An arginine on one of the helices was the most distinctive residue of this site, with a charged tip for polar partners and a long hydrocarbon stem for nonpolar ones. The target was a helix-turn-helix transcriptional regulator from Streptomyces, possibly a single domain of it, and the binder was a nanobody. The structures here were all modeled rather than measured, so every effect on binding is a prediction.

Target sequence: MTATVQPTLDGTISRNVRARRIARGWTQEEAGRYFGELTGAPWSNAVWSAAERQTRPRDWTATEIALLSRLFACQIGDLFQPETPIPTCPTCGQEVPR

Starting nanobody: QVQLVESGGGLVQAGGSLRLSCAASGNISDITYAGWYRQTPGSQRELVATIFLLLGRFAGNTNYVDSVKGRFTISGDNAKNTVYLQMSSLKPEDTAVYYCNLEGYSLLSLSSDNYWGQGTQVTVSS

Predicted complex (target, then binder):
Amino acid sequence: MTATVQPTLDGTISRNVRARRIARGWTQEEAGRYFGELTGAPWSNAVWSAAERQTRPRDWTATEIALLSRLFACQIGDLFQPETPIPTCPTCGQEVPR
Amino acid sequence: QVQLVESGGGLVQAGGSLRLSCAASGNISDITYAGWYRQTPGSQRELVATIFLLLGRFAGNTNYVDSVKGRFTISGDNAKNTVYLQMSSLKPEDTAVYYCNLEGYSLLSLSSDNYWGQGTQVTVSS
Repeated sequence: MTATVQPTLDGTISRNVRARRIARGWTQEEAGRYFGELTGAPWSNAVWSAAERQTRPRDWTATEIALLSRLFACQIGDLFQPETPIPTCPTCGQEVPR
Repeated sequence: QVQLVESGGGLVQAGGSLRLSCAASGNISDITYAGWYRQTPGSQRELVATIFLLLGRFAGNTNYVDSVKGRFTISGDNAKNTVYLQMSSLKPEDTAVYYCNLEGYSLLSLSSDNYWGQGTQVTVSS
């Protein structure tokens, strides 16, 4: 069956997570370690990499989504946007309209 | 809630050093970024440095604006919930009001948090 491939919400989250990790200057090993501390269970480099790249389909849990928002200090809704998050003024912290 | 008190500002000659402190009161377990910003009259507040926290502890991952790299060091003391900015080789261009900032995400309110201090003046004379 040939069907039009739609982006999944989990795929959108994974692409946002990748963009945010890169913007922070983190390696995948570091991101996995930090996230593992938040979740209370280890996230190896390989586990984080697989979640980020979607090399296998992966469902983010509600708890993981909330902890990603904590990890990156962003709104939950920001993780569901295409890789262009709502800009904020880094000097004042206010959201800037797109 | 979280309250921030900056200290350590003042007047210093060019080439000198200062250490700014930002003591946080309250629960900072949802904070993941602490930073220092600075502002001169008539300009927007600009980022100076940030440090990463995890589970209320400073994790050591830091970032700096290019103009201060090699001269300023951001650090934290977990026992005191205090962020420091060690400023060395100060220049007159570093004269500004310096603000401490904490950013995080509350699982209770499901919203980002953003806290600012009242600011401390740094004046670098030539």

Numbering runs sequentially along each chain, with no antibody scheme. The arginine was the target's R70, and the nanobody met it and its surroundings with all three CDRs. Every mutation below was in the nanobody, and each variant was made from and compared with the current lead, initially the starting design.

The first variant was L54->I/L107->I. In CDR2, L54 rested against the target's Y34, E37 and L38, while L107 in CDR3 lay on A66 and R70. The pair was predicted to bind much more weakly. I54 kept its partners, but I107 lost A66, and the binder's Y105 lost both I76 and its backbone hydrogen bond to R70. Isoleucine branches closer to the backbone than leucine, which may have disturbed the fit at either position.

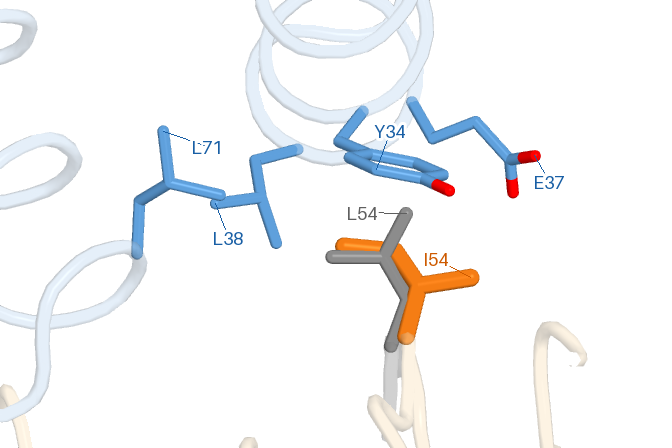
L54->I near the target's Y34, E37, L38 and L71, with the old side chain gray, the new one orange and target residues blue, as in all the close-ups. These views use one predicted model apiece and draw its polar contacts as dashes; only those that persist from model to model count as bonds in the text.

F52->R/L55->F changed two CDR2 residues: F52, nestled among the target's W26, Y34 and L71, and L55, which touched E37 and L38. This was computed to be strongly unfavorable. The pose moved, R52 formed a salt bridge with E37 but left W26 and L71, and F55 only grazed E37. New polar contacts at the target's R24 apparently could not replace the lost hydrophobic packing.

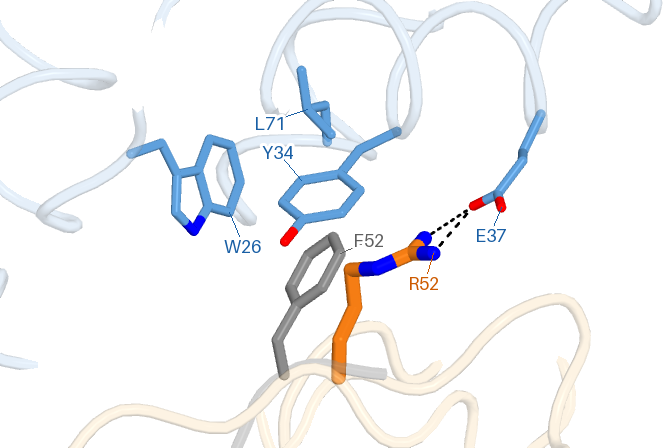
F52->R with the target's W26, Y34, E37 and L71.

In D30->S/G104->F, the CDR1 aspartate had leaned on the target's R70 and the CDR3 glycine had just brushed A73. The change was predicted to be very damaging. No reliable pose emerged, leaving no contacts to explain it, though a phenyl ring may be hard to fit where there was only glycine.

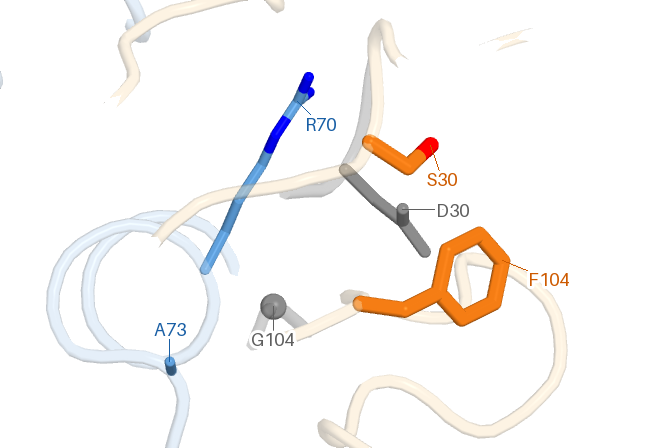
D30->S/G104->F with the target's R70 and A73.

Next came Y33->G/L55->I. Y33 in CDR1 hydrogen-bonded to the target's R24 and the backbone of L71, and packed against R24, F72 and A73. L55 lay on E37 and L38. Predicted binding was far weaker. G33 held nothing consistently and I55 kept only L38. The binder's N63 and E103 picked up R24, but probably could not stand in for a ring that supplied both packing and hydrogen bonds.

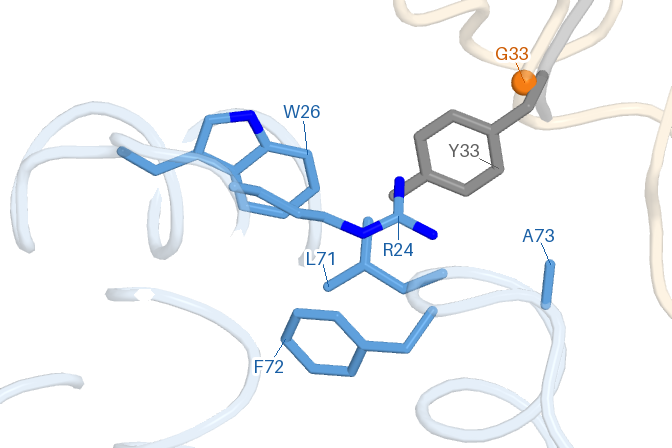
Y33->G with the target's R24, W26, L71, F72 and A73.

F52->V/L54->F moved the aromatic ring along CDR2, where F52 had touched the target's W26, Y34 and L71, and L54 had touched Y34, E37 and L38. The swap was predicted to be highly deleterious. F54 added L71 and V52 sat against R24 and W26, but the binder shifted, and its T32 and Y33 lost their hydrogen bonds to the target's backbone. Ring placement seemed to matter more than overall hydrophobicity.

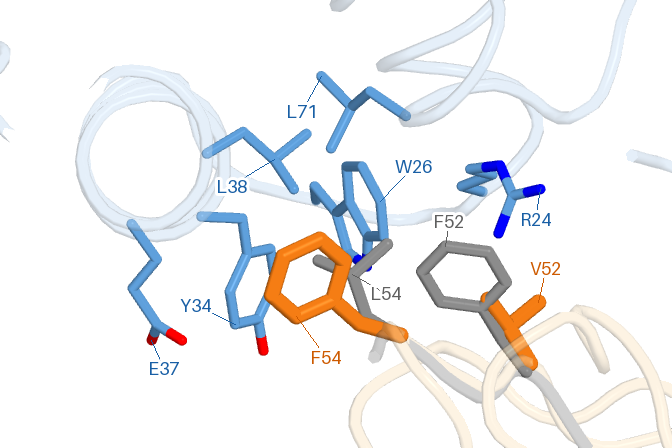
F52->V/L54->F with the target's R24, W26, Y34, E37, L38 and L71, the earlier binder superimposed on the variant's pose.

D30->K/L54->V reversed the charge beside the target's R70 and shortened the leucine lying on Y34, E37 and L38. The result was computed to be very unfavorable, and the model could not place the binder with confidence. Repulsion from R70 and reduced packing were both plausible, but unconfirmed.

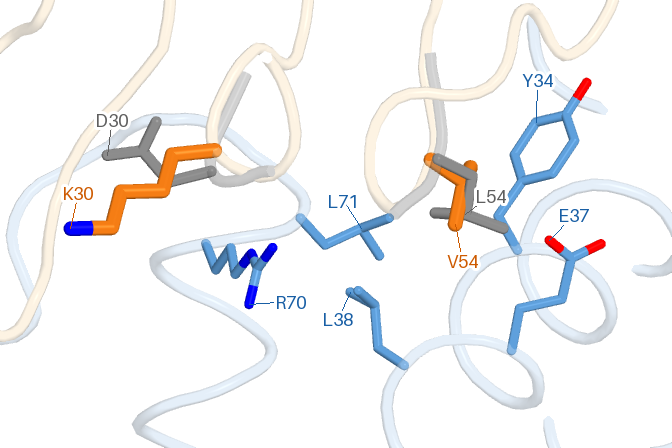
D30->K/L54->V with the target's Y34, E37, L38, R70 and L71.

D30->S/Y33->E replaced the aspartate on the target's R70 and the tyrosine spanning R24, L71, F72 and A73. This variant was predicted to bind more weakly. S30 hardly reached R70, and E33 made a salt bridge with R24 and nothing else. An ion pair was probably a poor trade for the tyrosine's broad coverage.

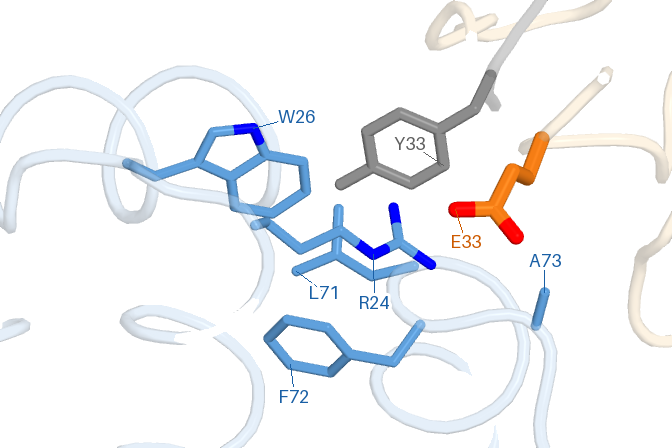
Y33->E with the target's R24, W26, L71, F72 and A73.

In CDR3, L107->N/S111->T altered the leucine on the target's A66 and R70 and a serine that skimmed Q75. The effect was predicted to be severely damaging. With no dependable pose the cause stayed open, although asparagine would be expected to suit the alanine and the arginine's stem less well than leucine.

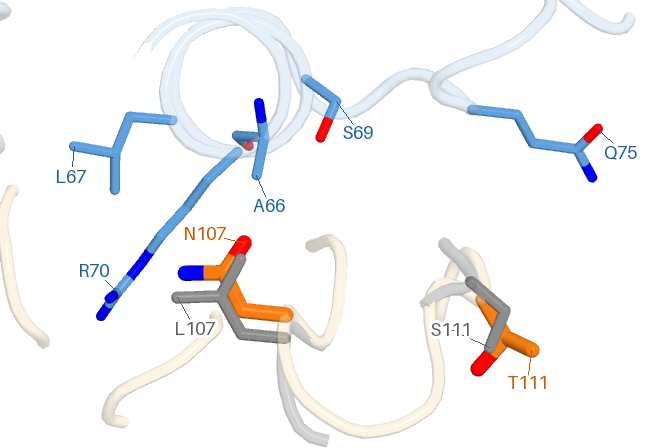
L107->N/S111->T with the target's A66, L67, S69, R70 and Q75.

Y33->R/L107->I revisited the tyrosine bonded to the target's R24 and L71, along with the leucine on A66 and R70. It was computed to be unfavorable. R33 put a positive charge next to R24 and reached toward the target's E95, and in the shifted pose the binder's T32 and Y105 lost their hydrogen bonds with R70. I107 kept both partners this time, so position 33 looked the likelier cause.

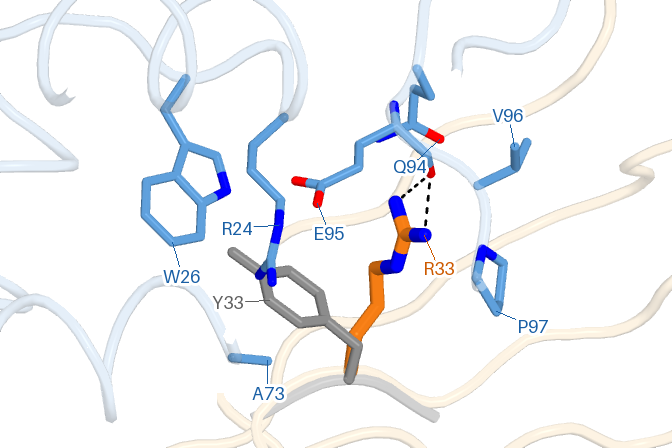
Y33->R with the target's R24, W26, A73 and Q94 through P97.

D30->E/L107->E placed glutamates at two positions that touched the target's R70, with L107 also covering A66. The variant was predicted to bind far more weakly. E107 did form a salt bridge with R70, but it left A66, and E30 made only glancing contact. The binder's Y105 and S112 also lost hydrogen bonds to R70 and Q75, respectively. This stretch of helix appeared to need nonpolar cover more than another countercharge.

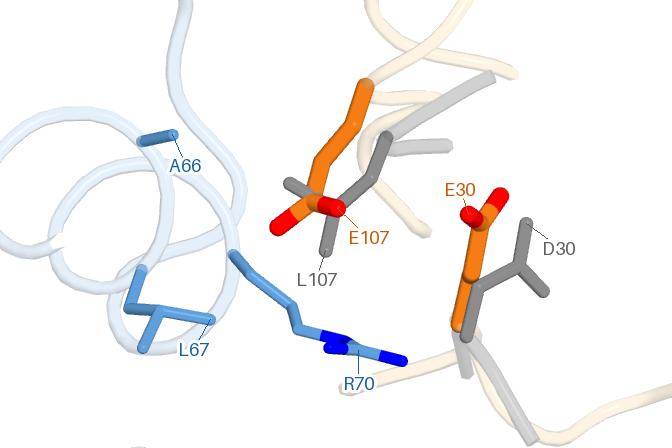
D30->E/L107->E with the target's A66, L67 and R70.

T32->N/L55->G changed a CDR1 threonine that packed against the target's R70 and hydrogen-bonded to its backbone, plus the leucine on E37 and L38. The combination was predicted to be strongly deleterious. It gave no trustworthy pose, so loss of the hydroxyl could not be separated from loss of the leucine.

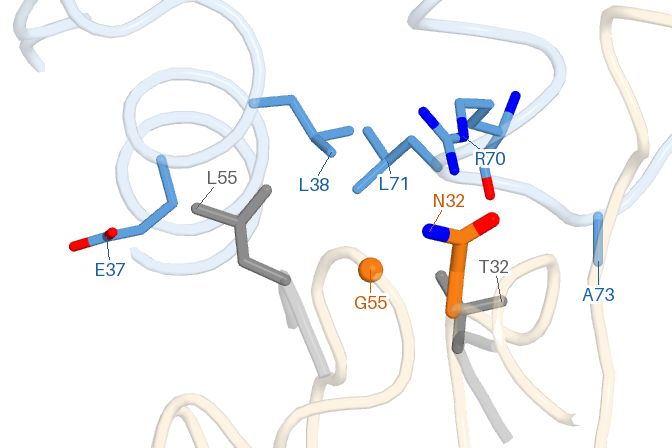
T32->N/L55->G with the target's E37, L38, R70, L71 and A73.

With F52->D/S106->P, the outgoing residues were the ring among the target's W26, Y34 and L71 and a CDR3 serine at the fringe of R70. This was computed to be highly unfavorable, and the binder's placement was uncertain. Burying a carboxylate in a hydrophobic patch would be costly, and proline might also have distorted the loop.

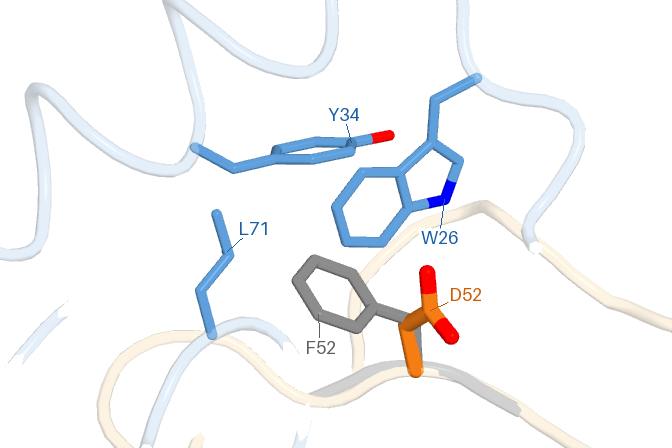
F52->D with the target's W26, Y34 and L71, the variant superimposed on the lead's pose.

T32->S/Y105->F removed a methyl and a hydroxyl. T32 touched the target's R70 and bonded to its backbone, while Y105 lay across S69, R70, C74 and I76 and bonded to R70 through its own backbone. The pair was predicted to be beneficial and became the current lead. Both hydrogen bonds survived, though S32 no longer packed against R70. F105 exchanged C74 for A66, and the binder's L107 and L110 gained L67 and I76, respectively. A less polar ring may have let CDR3 settle closer, but neither mutation was tested alone.

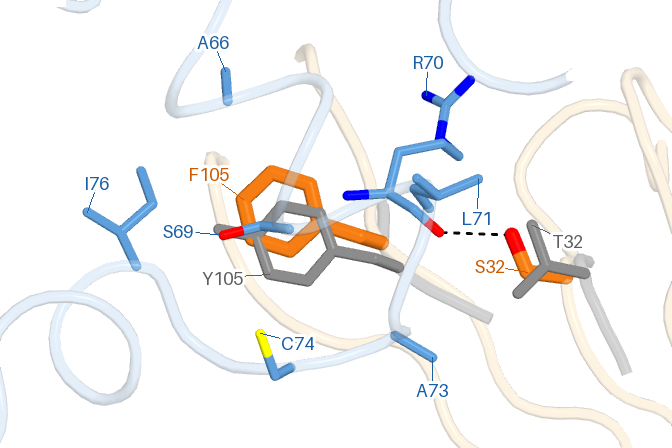
T32->S/Y105->F with the target's A66, S69, R70, L71, A73, C74 and I76.

F52->T/F105->W shrank the residue on the target's W26, Y34 and L71 and enlarged the one on A66, S69, R70 and I76. Binding was predicted to be much weaker. No convincing pose was available to explain why, but the result matched the other variants that gave up F52.

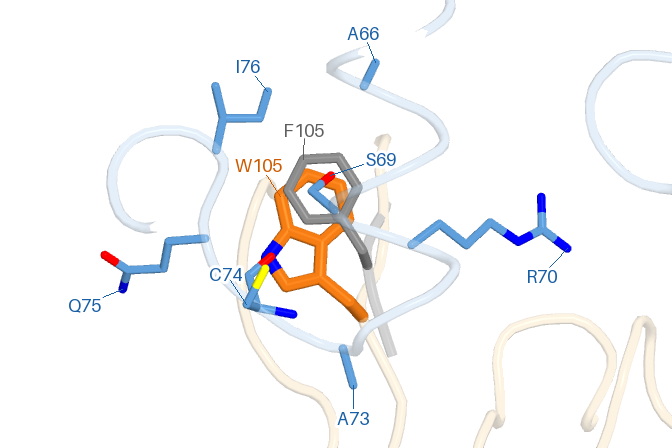
F105->W with the target's A66, S69, R70 and A73 through I76.

L108->D/D113->L exchanged two CDR3 residues, neither in steady contact with the target. The exchange was predicted to be advantageous, and this variant took over as the current lead. The new residues made no lasting contact either, so direct interactions did not explain the gain. An effect on loop shape was one possibility.

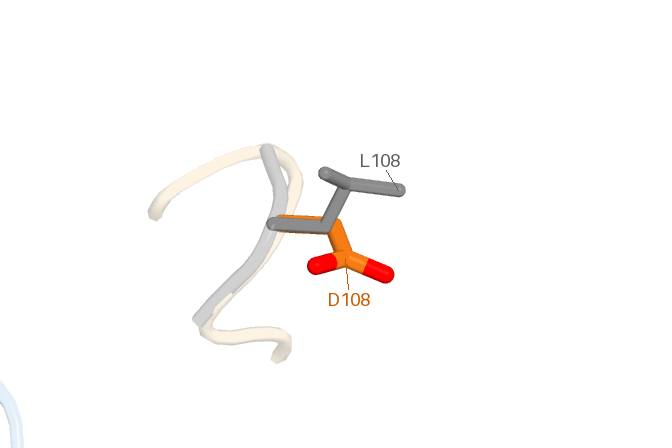
L108->D, with no target residue near enough to be drawn.

Y33->E/F105->W followed. In this lead, Y33 covered the target's R24, W26, L71, F72 and A73, and F105 covered A66, S69, R70 and I76. The variant was predicted to be very damaging. E33 again kept only a salt bridge to R24. W105 retained the phenylalanine's contacts, but the binder's L107 came off A66 and L67, and L110 came off I76. The larger ring may have crowded its neighbors, adding to the loss of the tyrosine.

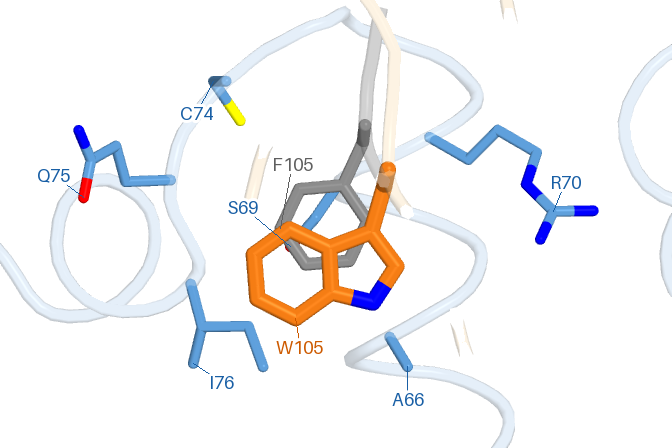
F105->W with the target's A66, S69, R70, C74, Q75 and I76.

D30->H/L110->Y replaced the aspartate, now salt-bridged to the target's R70, and the leucine against I76. This was predicted to be roughly neutral, and the lead was retained. H30 scarcely touched R70, while Y110 kept I76 and added A66. Either the effects offset each other or neither position was very demanding.

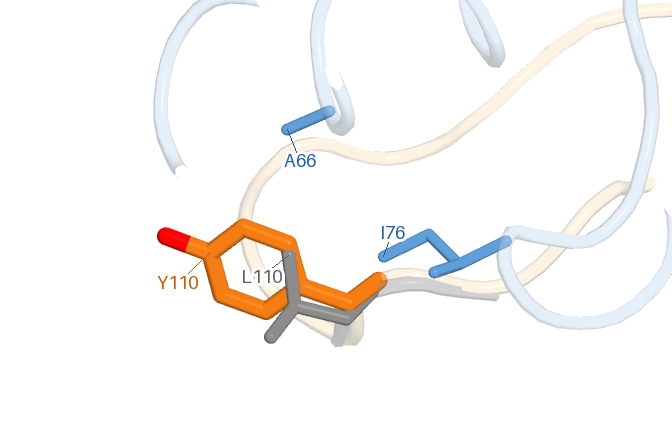
D30->H/L110->Y shown at position 110, with the target's A66 and I76.

In CDR1, S29->A/S32->N changed a serine that lightly touched the target's R70 and another that hydrogen-bonded to its backbone. The pair was computed to be strongly unfavorable. A29 had no stable contact, and N32 packed against R70 without the hydrogen bond. Both variants with N32 fared poorly, suggesting that a short hydroxyl side chain suited this spot.

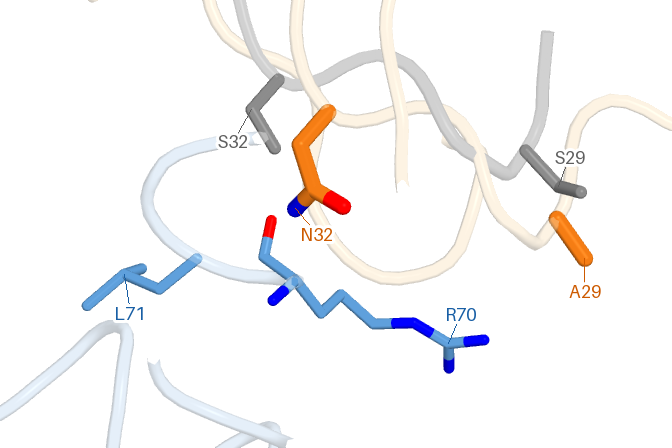
S29->A/S32->N with the target's R70 and L71.

The best design overall carried T32->S/Y105->F/L108->D/D113->L. It had a confidently modeled interface and was predicted to bind much more tightly than the starting nanobody.

Final nanobody: QVQLVESGGGLVQAGGSLRLSCAASGNISDISYAGWYRQTPGSQRELVATIFLLLGRFAGNTNYVDSVKGRFTISGDNAKNTVYLQMSSLKPEDTAVYYCNLEGFSLDSLSSLNYWGQGTQVTVSS

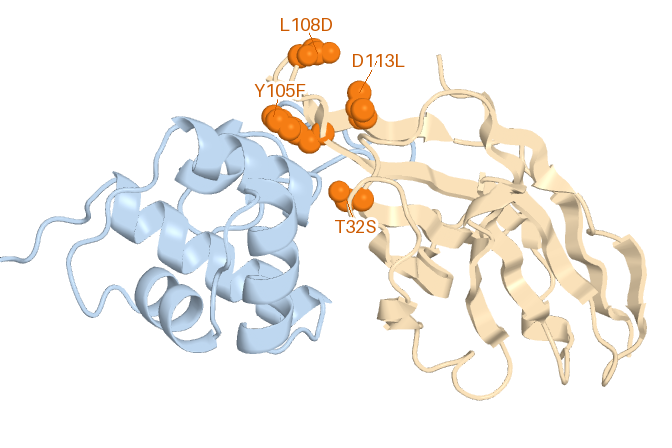
The final complex, with the target pale blue, the binder pale orange and the side chains that differ from the start as orange spheres.

Since mutations always came in pairs, the preferences at single positions were inferences. The predictions favored aromatic and aliphatic cover, held in place by a few hydrogen bonds. On one side, that meant the binder's Y33 bonding to the target's R24 and L71 backbone, F52 against W26, Y34 and L71, and leucines at 54 and 55 toward L38. The framework's N61 and N63 added hydrogen bonds to Y34 and the R24 backbone. Around the target's R70, they favored a small hydroxyl at binder position 32, phenylalanine at 105 and leucine at 107, with a hydrophobic residue at 110 reaching I76. D30 supplied a salt bridge but seemed replaceable in at least one pairing, and D108 with L113 helped without steady contact.

The predictions argued against shrinking or charging positions 33 and 52, putting a polar residue at 107 or asparagine at 32, and probably tryptophan at 105. Above all, they disfavored trading packing for a salt bridge: every variant that did so, whether at the target's R24, E37 or R70, was predicted to bind more weakly.